# Mutations in a nanobody modelled against a VapC family toxin

The starting design was a nanobody set against a mostly helical face of a type II toxin-antitoxin VapC family toxin from Cytophagales. All structures and binding changes described here were computed, not measured. Residues are numbered sequentially along each chain.

Target sequence: MYLLDTNVIIDYCNSKLPIQARVYIEKLEPAISFITVIELFAGIGISKEEKTILEKFVELSLVYDKIGSDIIDTTIKIRIKSKAKLPDCIIAATAIVHNLVLLTRNVDDFKNIEGLHVINPHIL

Starting nanobody: QVQLVESGGGLVQAGGSLRLSCAASGSISRINVMGWYRQAPGKQRELVAAINNGGNTKYADSVKGRFTISRDNAKNTVYLQMNSLKPGDTAVYYCNLDLFRGGKIYDYWGQGTQVTVSS

Predicted structure:
């Protein structure tokens, strides 16, 4: 199972992913962090059509919206050791605690986080 | 491409039970929800129950506690267990599949199966 971040979901729903990446994602049940839900809908310039599609995607996804001590402790460790911003630390900690591969276009934002496996679906 | 095949409808007395099945043929995205809608004569089609690929369920208030939706992802099949049936449950029941493919939502419907509950 894979954890999808905001840019991958947007690129999927806007048909910006190549065919092999779309097939890859469509074979797996999507998981997302509550941080990603916030980012999807807090953006400037989202159209009514885009909002409807993204709402459906979230409805069909497994959402990690509960924060336990394991995620908190892991987020703290990541925050201390890296320059990653707090939202990215929470996303990374969610992936690590739940043994998920993180799908993101912005691999550089996560590359120095120990114990995290990151894939850019655009270059599969 | 995707075909939905329903079964399990029929005539039953009030208080009885029926189990509906719907199998999806073809290759379907794992980003989907399957469900059941019903339409009684002279009424609009209404949601009965839905289940996504991860097993999250949604029920109409009128069927909560009496109906149970489930799915077998290996067979791409959804089931509706209908217990404690009432004459008001009489309707044509339609299988529905919404899925994402290529970033777009596609909507598929079965032909419907009649459920008749006699008093």
């Amino acid at each position: 199972m894979y954890l999808l971040d905001t840019n991958v979901i947007i690129d999927y729903c806007n048909s910006k992913l190549p065919i092999q990446a779309r097939v890859y994602i469509e074979k797996l049940e999507p998981a997302i962090s509550f941080i990603t839900v916030i980012e999807l809908f807090a953006g400037i310039g989202i159209s009514k059509e885009e909002k409807t599609i993204l709402e459906k995607f979230v409805e069909l996804s497994l959402v990690y919206d509960k924060i336990g001590s394991d995620i908190i402790d892991t987020t703290i460790k990541i925050r201390i050791k890296s320059k990653a911003k707090l939202p990215d630390c929470i996303i990374a900690a969610t992936a690590i605690v739940h043994n998920l591969v993180l799908l993101t276009r912005n691999v550089d934002d996560f590359k120095n986080i120990e114990g995290l496996h990151v894939i850019n679906p655009h270059i599969l | 491409q995707v075909q939905l095949v329903e079964s399990g409808g029929g005539l039953v007395q009030a208080g009885g039970s029926l189990r509906l099945s719907c199998a999806a043929s073809g290759s379907i995205s794992r980003i989907n929800v399957m469900g059941w809608y019903r339409q009684a004569p002279g009424k609009q089609r209404e949601l009965v129950a839905a289940i996504n690929n991860g097993g999250n369920t949604k029920y109409a208030d009128s069927v909560k506690g009496r109906f149970t939706i489930s799915r077998d992802n290996a067979k791409n099949t959804v089931y509706l267990q209908m217990n404690s049936l009432k004459p008001g449950d009489t309707a044509v029941y339609y299988c529905n599949l919404d899925l994402f493919r290529g970033g777009k939502i596609y909507d598929y419907w079965g032909q419907g199966t009649q459920v008749t509950v006699s008093s």

In CDR1, S29 and R30 lay against target E26, while I31 packed among target Y12, I25, E26, P30, F57 and L60. In CDR3, F100 covered an overlapping, largely hydrophobic patch, and D98 formed a salt bridge with target K56. CDR2 reached target E29 through the G54 backbone. Each variant was made from, and compared with, the best design so far, called the template.

## I31→F

According to the prediction, I31→F bound worse than the template. This CDR1 isoleucine had nestled among target Y12, I25, F57 and L60, and the variant could not be placed reliably. A rigid aromatic ring was probably too large for the space.

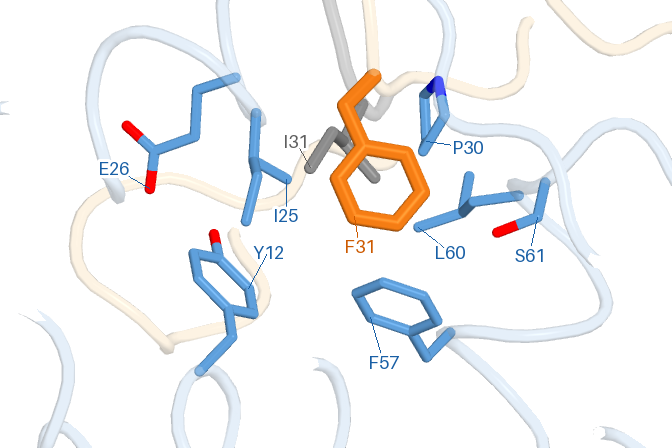
I31→F beside target Y12, F57 and L60, with the old side chain gray, the new one orange and target residues blue. Only one of the repeated predictions is pictured each time, with dashes for its possible hydrogen bonds; the text goes by what most predictions agree on, which may be fewer bonds.

## R30→W, D98→W and G102→E

Together, R30→W, D98→W and G102→E appeared to hurt predicted binding. No dependable pose emerged. The mutations removed the acid paired with target K56 and altered residues whose backbones had bonded to target E26, but their effects could not be separated.

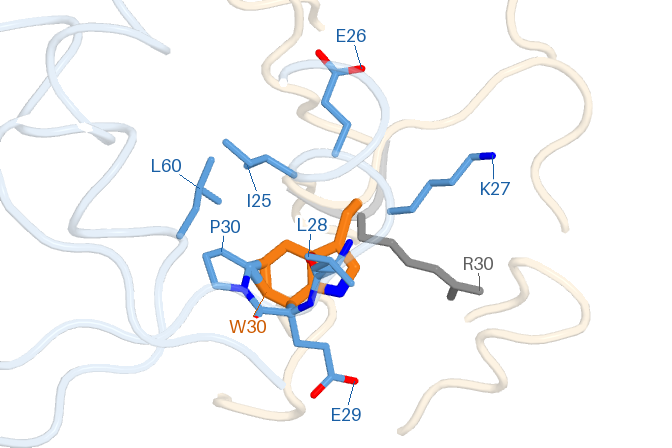
R30→W near target E26, K27 and L28.

## G103→D

G103→D loosened the predicted hold on the target. This CDR3 glycine had only grazed target Y12, C13, E26 and I53, yet replacing it left the placement uncertain. The loop may have needed glycine's flexibility or small size.

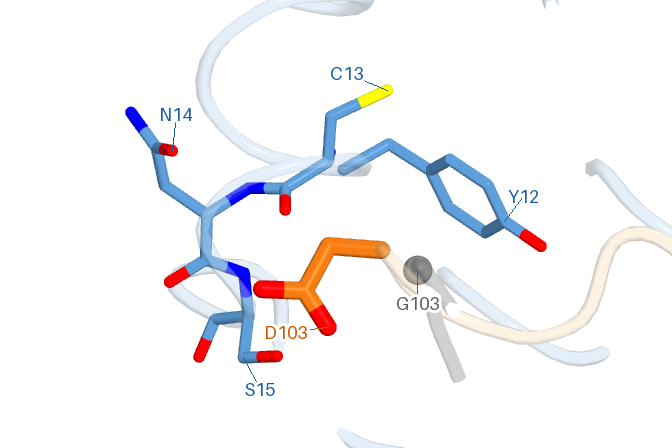
G103→D near target Y12 and C13, with the variant laid onto the earlier design's pose.

## N56→R

The N56→R variant was predicted to bind better, and became the template. The CDR2 asparagine had made no lasting contact, whereas arginine hydrogen-bonded to the backbone of target S61, presumably thanks to its longer reach. Binder G103 also gained a backbone hydrogen bond to target Y12.

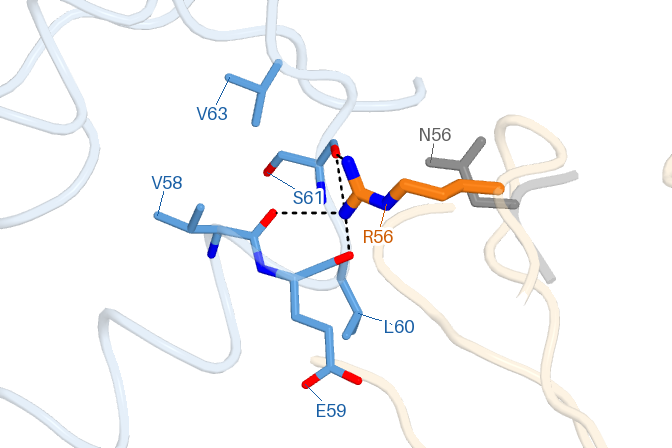
N56→R beside target L60 and S61.

## S29→T, R30→N and I105→L

In the model, S29→T, R30→N and I105→L together seemed to help binding, and all were carried forward. N30 kept the backbone pairing with target E26 and added a hydrogen bond to the target K27 backbone. T29 still packed against target E26, and L105 against target I53 and K56. Binder R56 gained a salt bridge with target E29. No single mutation could be credited.

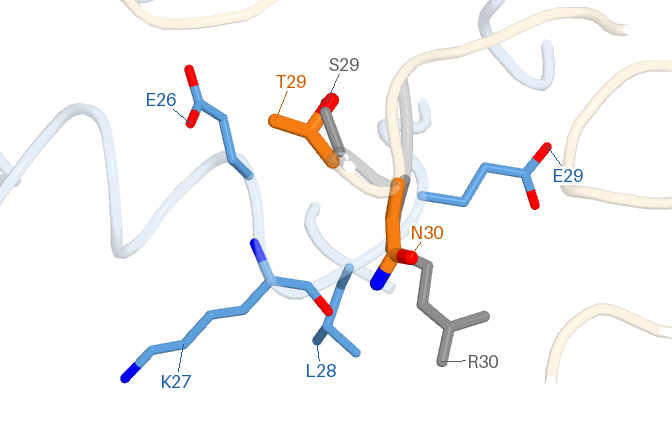
R30→N and S29→T along target E26, K27 and L28.

## N30→D

N30→D left the modelled grip much looser. The backbone pairing with target E26 survived, but the bond to the target K27 backbone disappeared. Aspartate lacks asparagine's donor group, and its negative charge was probably unwelcome near target E26 and E29.

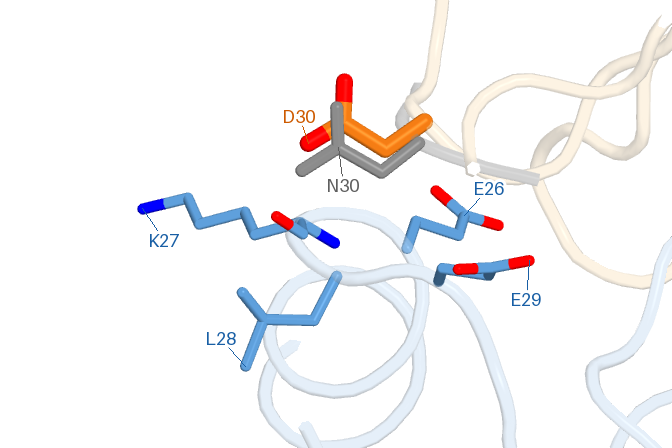
N30→D near target E26, K27 and E29.

## T29→V, N32→Q and G54→S

The variant combining T29→V, N32→Q and G54→S was predicted to bind far worse. V29 drew away from target E26, and Q32, like the asparagine, merely brushed target L60. S54 hydrogen-bonded to target E29 in place of glycine's backbone bond, while binder R56 lost its salt bridge there. Any of these changes could have contributed.

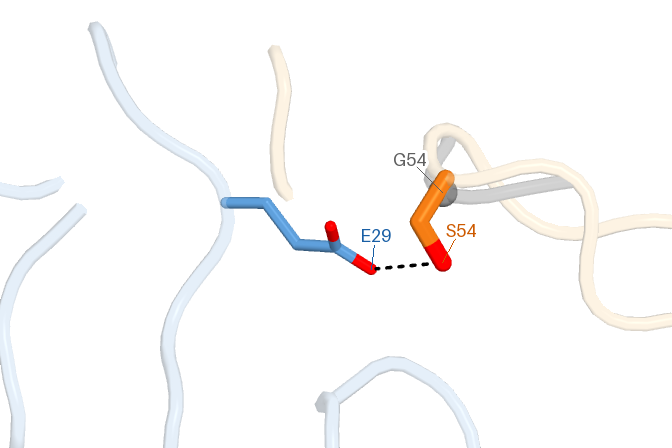
G54→S beside target E29.

## R56→Y

R56→Y appeared to weaken computed binding. Arginine had paired with target E29, bonded to the target S61 backbone and rested on target L62; tyrosine made no persistent contact. As with the original asparagine, a neutral side chain seemed less suited to this spot.

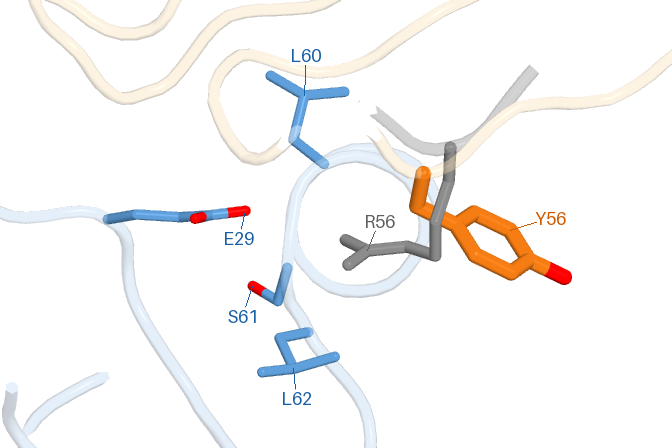
R56→Y near target E29, S61 and L62.

## N30→S

N30→S left the predicted hold about as it was, and the template retained asparagine. Serine preserved the backbone pairing and hydrogen-bonded to the main chain of target E26 and K27. A small, neutral donor apparently sufficed.

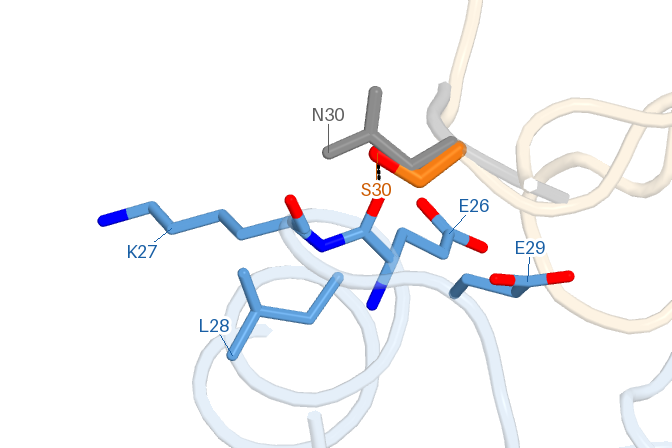
N30→S beside target E26 and K27.

## N30→K, F100→E and G102→D

The prediction had N30→K, F100→E and G102→D together binding far worse. The nanobody adopted a different pose, with K30 and D102 out of steady contact and E100 against target V101 and H117. Putting an acid where phenylalanine had covered hydrophobic surface was a plausible cause, though it was not tested alone.

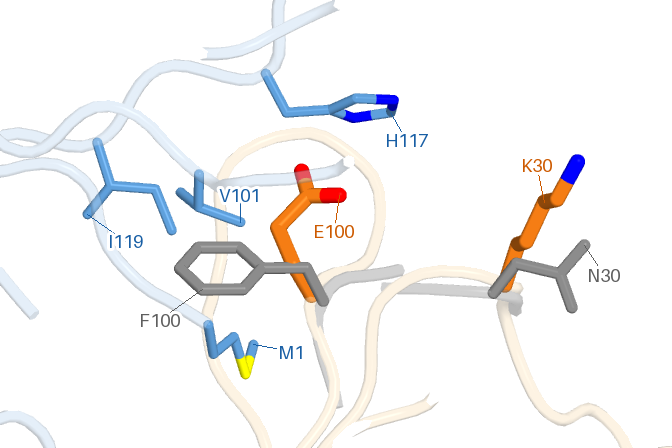
F100→E and N30→K with target V101 and H117, the old binder laid onto the new pose.

## I31→L

I31→L seemed to improve predicted binding and entered the template. Leucine kept target Y12, E26, P30 and L60, trading F57 for I25. Binder V33 and N52 gained contacts around target E59 and L60, although the bridge from binder R56 to target E29 lapsed. Considered alongside phenylalanine, this suggested a site preferring a medium aliphatic side chain and sensitive to its branching.

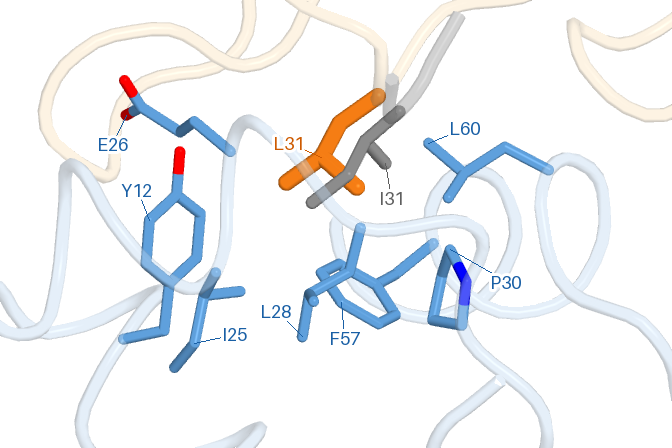
I31→L among target Y12, I25, P30, F57 and L60.

## N32→Y, F100→Y and G103→R

N32→Y, F100→Y and G103→R left the computed hold far looser. No reliable pose remained to explain the result. Position 32 had been peripheral, but F100 had covered the hydrophobic patch and G103 had bonded to target Y12, so added bulk or polarity in CDR3 may have interfered.

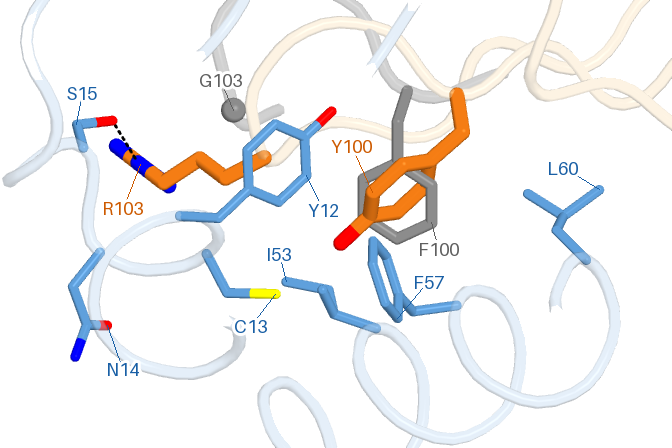
F100→Y and G103→R near target Y12, I53 and F57.

## D98→E

The D98→E variant was expected to bind less well than the template. The salt bridge with target K56 persisted, but the longer acid came close to target E59, which probably repelled it. Binder N52 also lost its bond to the target E59 backbone, and L105 its packing against target I53.

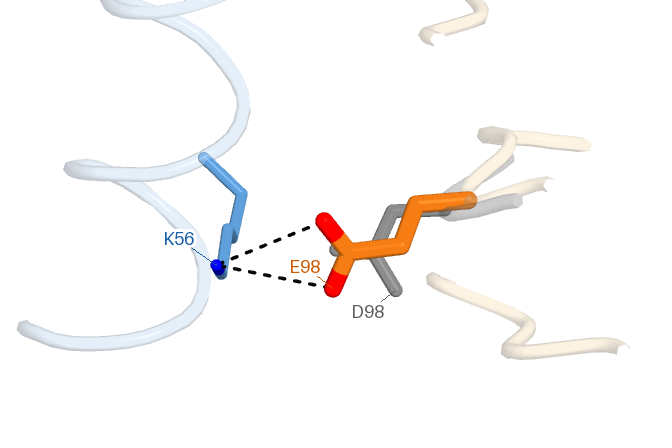
D98→E beside target K56.

## N52→W

N52→W appeared to harm modelled binding severely. The CDR2 asparagine had bonded to the backbones of target E59 and L60; tryptophan kept only the former. Binder R56 regained its bridge to target E29, but L31, V33 and L105 each lost packing, suggesting that the large ring displaced the surrounding interface.

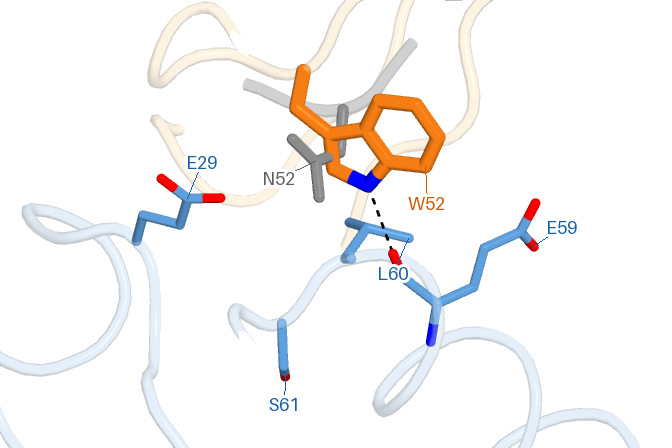
N52→W beside target E59 and L60.

## N32→A, N52→D and F100→L

With N32→A, N52→D and F100→L, the predicted grip was much weaker. D52 lost asparagine's bonds to the target backbone, and the smaller L100 no longer reached target Y12 or I53. A32 remained marginal. Either loss could have mattered, but neither was isolated.

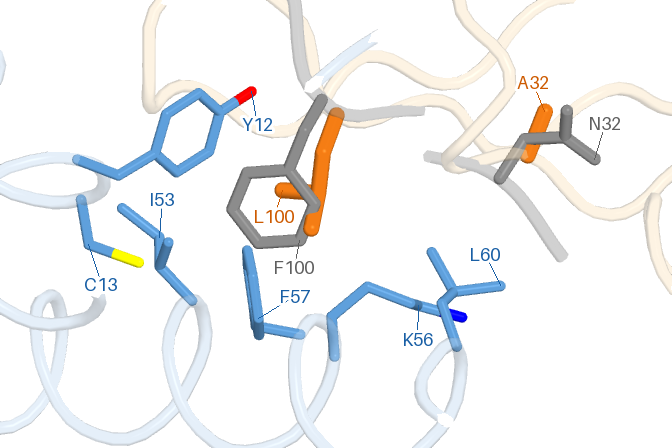
F100→L and N32→A near target Y12, I53, F57 and L60.

## N32→E

According to the prediction, N32→E bound worse. Both side chains only skimmed target L60, so the contacts offered no explanation. Extra negative charge may have been unfavorable near this acid-bearing face.

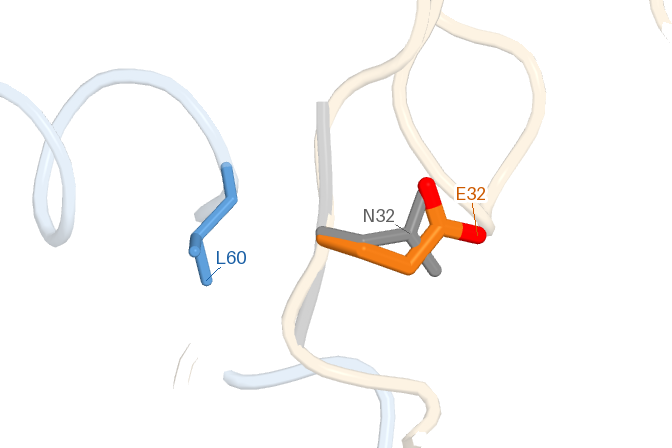
N32→E near target L60.

## N53→R

N53→R seemed to strengthen predicted binding and was carried forward. The CDR2 asparagine had scarcely reached target E29, whereas arginine formed a salt bridge with it. Binder R56 left target L62 and added bonds to the backbones of target V58 and E59. The two arginines thus appeared to serve separate acceptors.

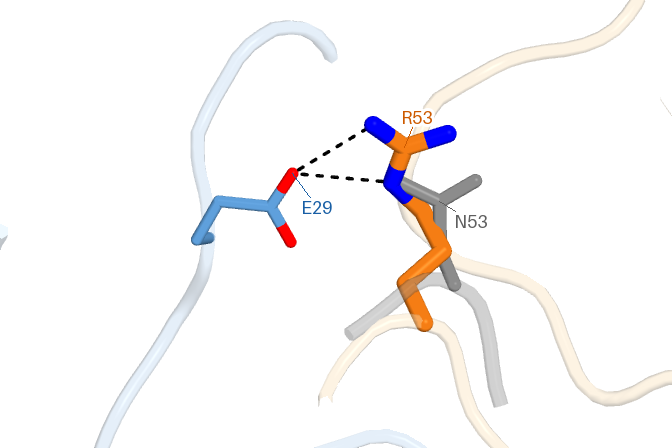
N53→R beside target E29.

## R101→Q

R101→Q left the modelled hold essentially unchanged, and arginine was retained. Either side chain made only glancing contact with target Y12 and E26, so the charge at this CDR3 position probably mattered little.

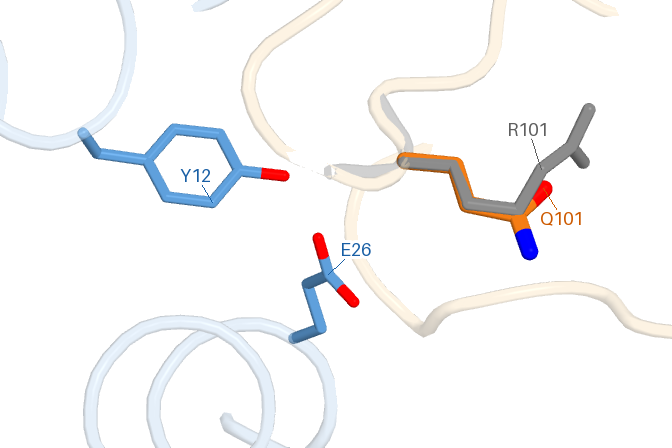
R101→Q near target Y12 and E26.

## The final design

The best design carried S29→T, R30→N, I31→L, N53→R, N56→R and I105→L. It was predicted to bind far better than the starting nanobody, with a confidently modelled interface.

Final nanobody: QVQLVESGGGLVQAGGSLRLSCAASGSITNLNVMGWYRQAPGKQRELVAAINRGGRTKYADSVKGRFTISRDNAKNTVYLQMNSLKPGDTAVYYCNLDLFRGGKLYDYWGQGTQVTVSS

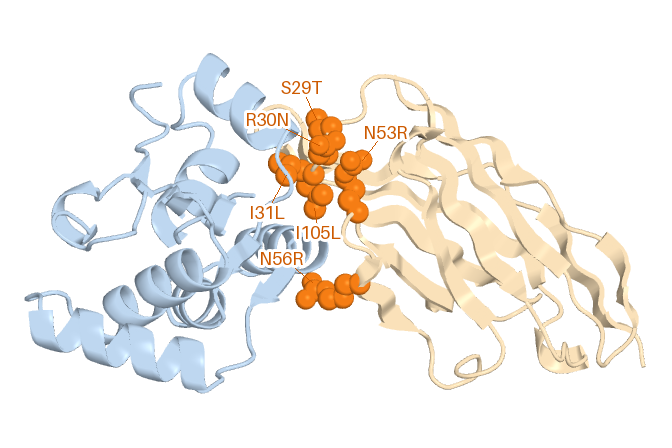
The whole final complex, with the target pale blue, the binder pale orange and side chains differing from the start as orange spheres.

## What the predictions favored

The predictions favored covering the target's hydrophobic patch around Y12, I53, F57 and L60 with leucine at binder position 31 and phenylalanine at 100, flanked by V33 and L105. The case for F100 rested on its contacts and on combined mutations.

Around this core, they favored small neutral donors facing the target backbone: asparagine or serine at binder position 30, and asparagine at 52. Arginine suited position 53, opposite target E29, and position 56, along the backbone of target V58, E59 and S61. The short acid D98 best matched target K56. Every variant replacing binder G54, G102 or G103 fared worse, although only G103 was changed alone.

The features to avoid were aromatic bulk at binder positions 31 and 52, tyrosine at 56, acids at 30, 32 and 103, and a longer acid at 98.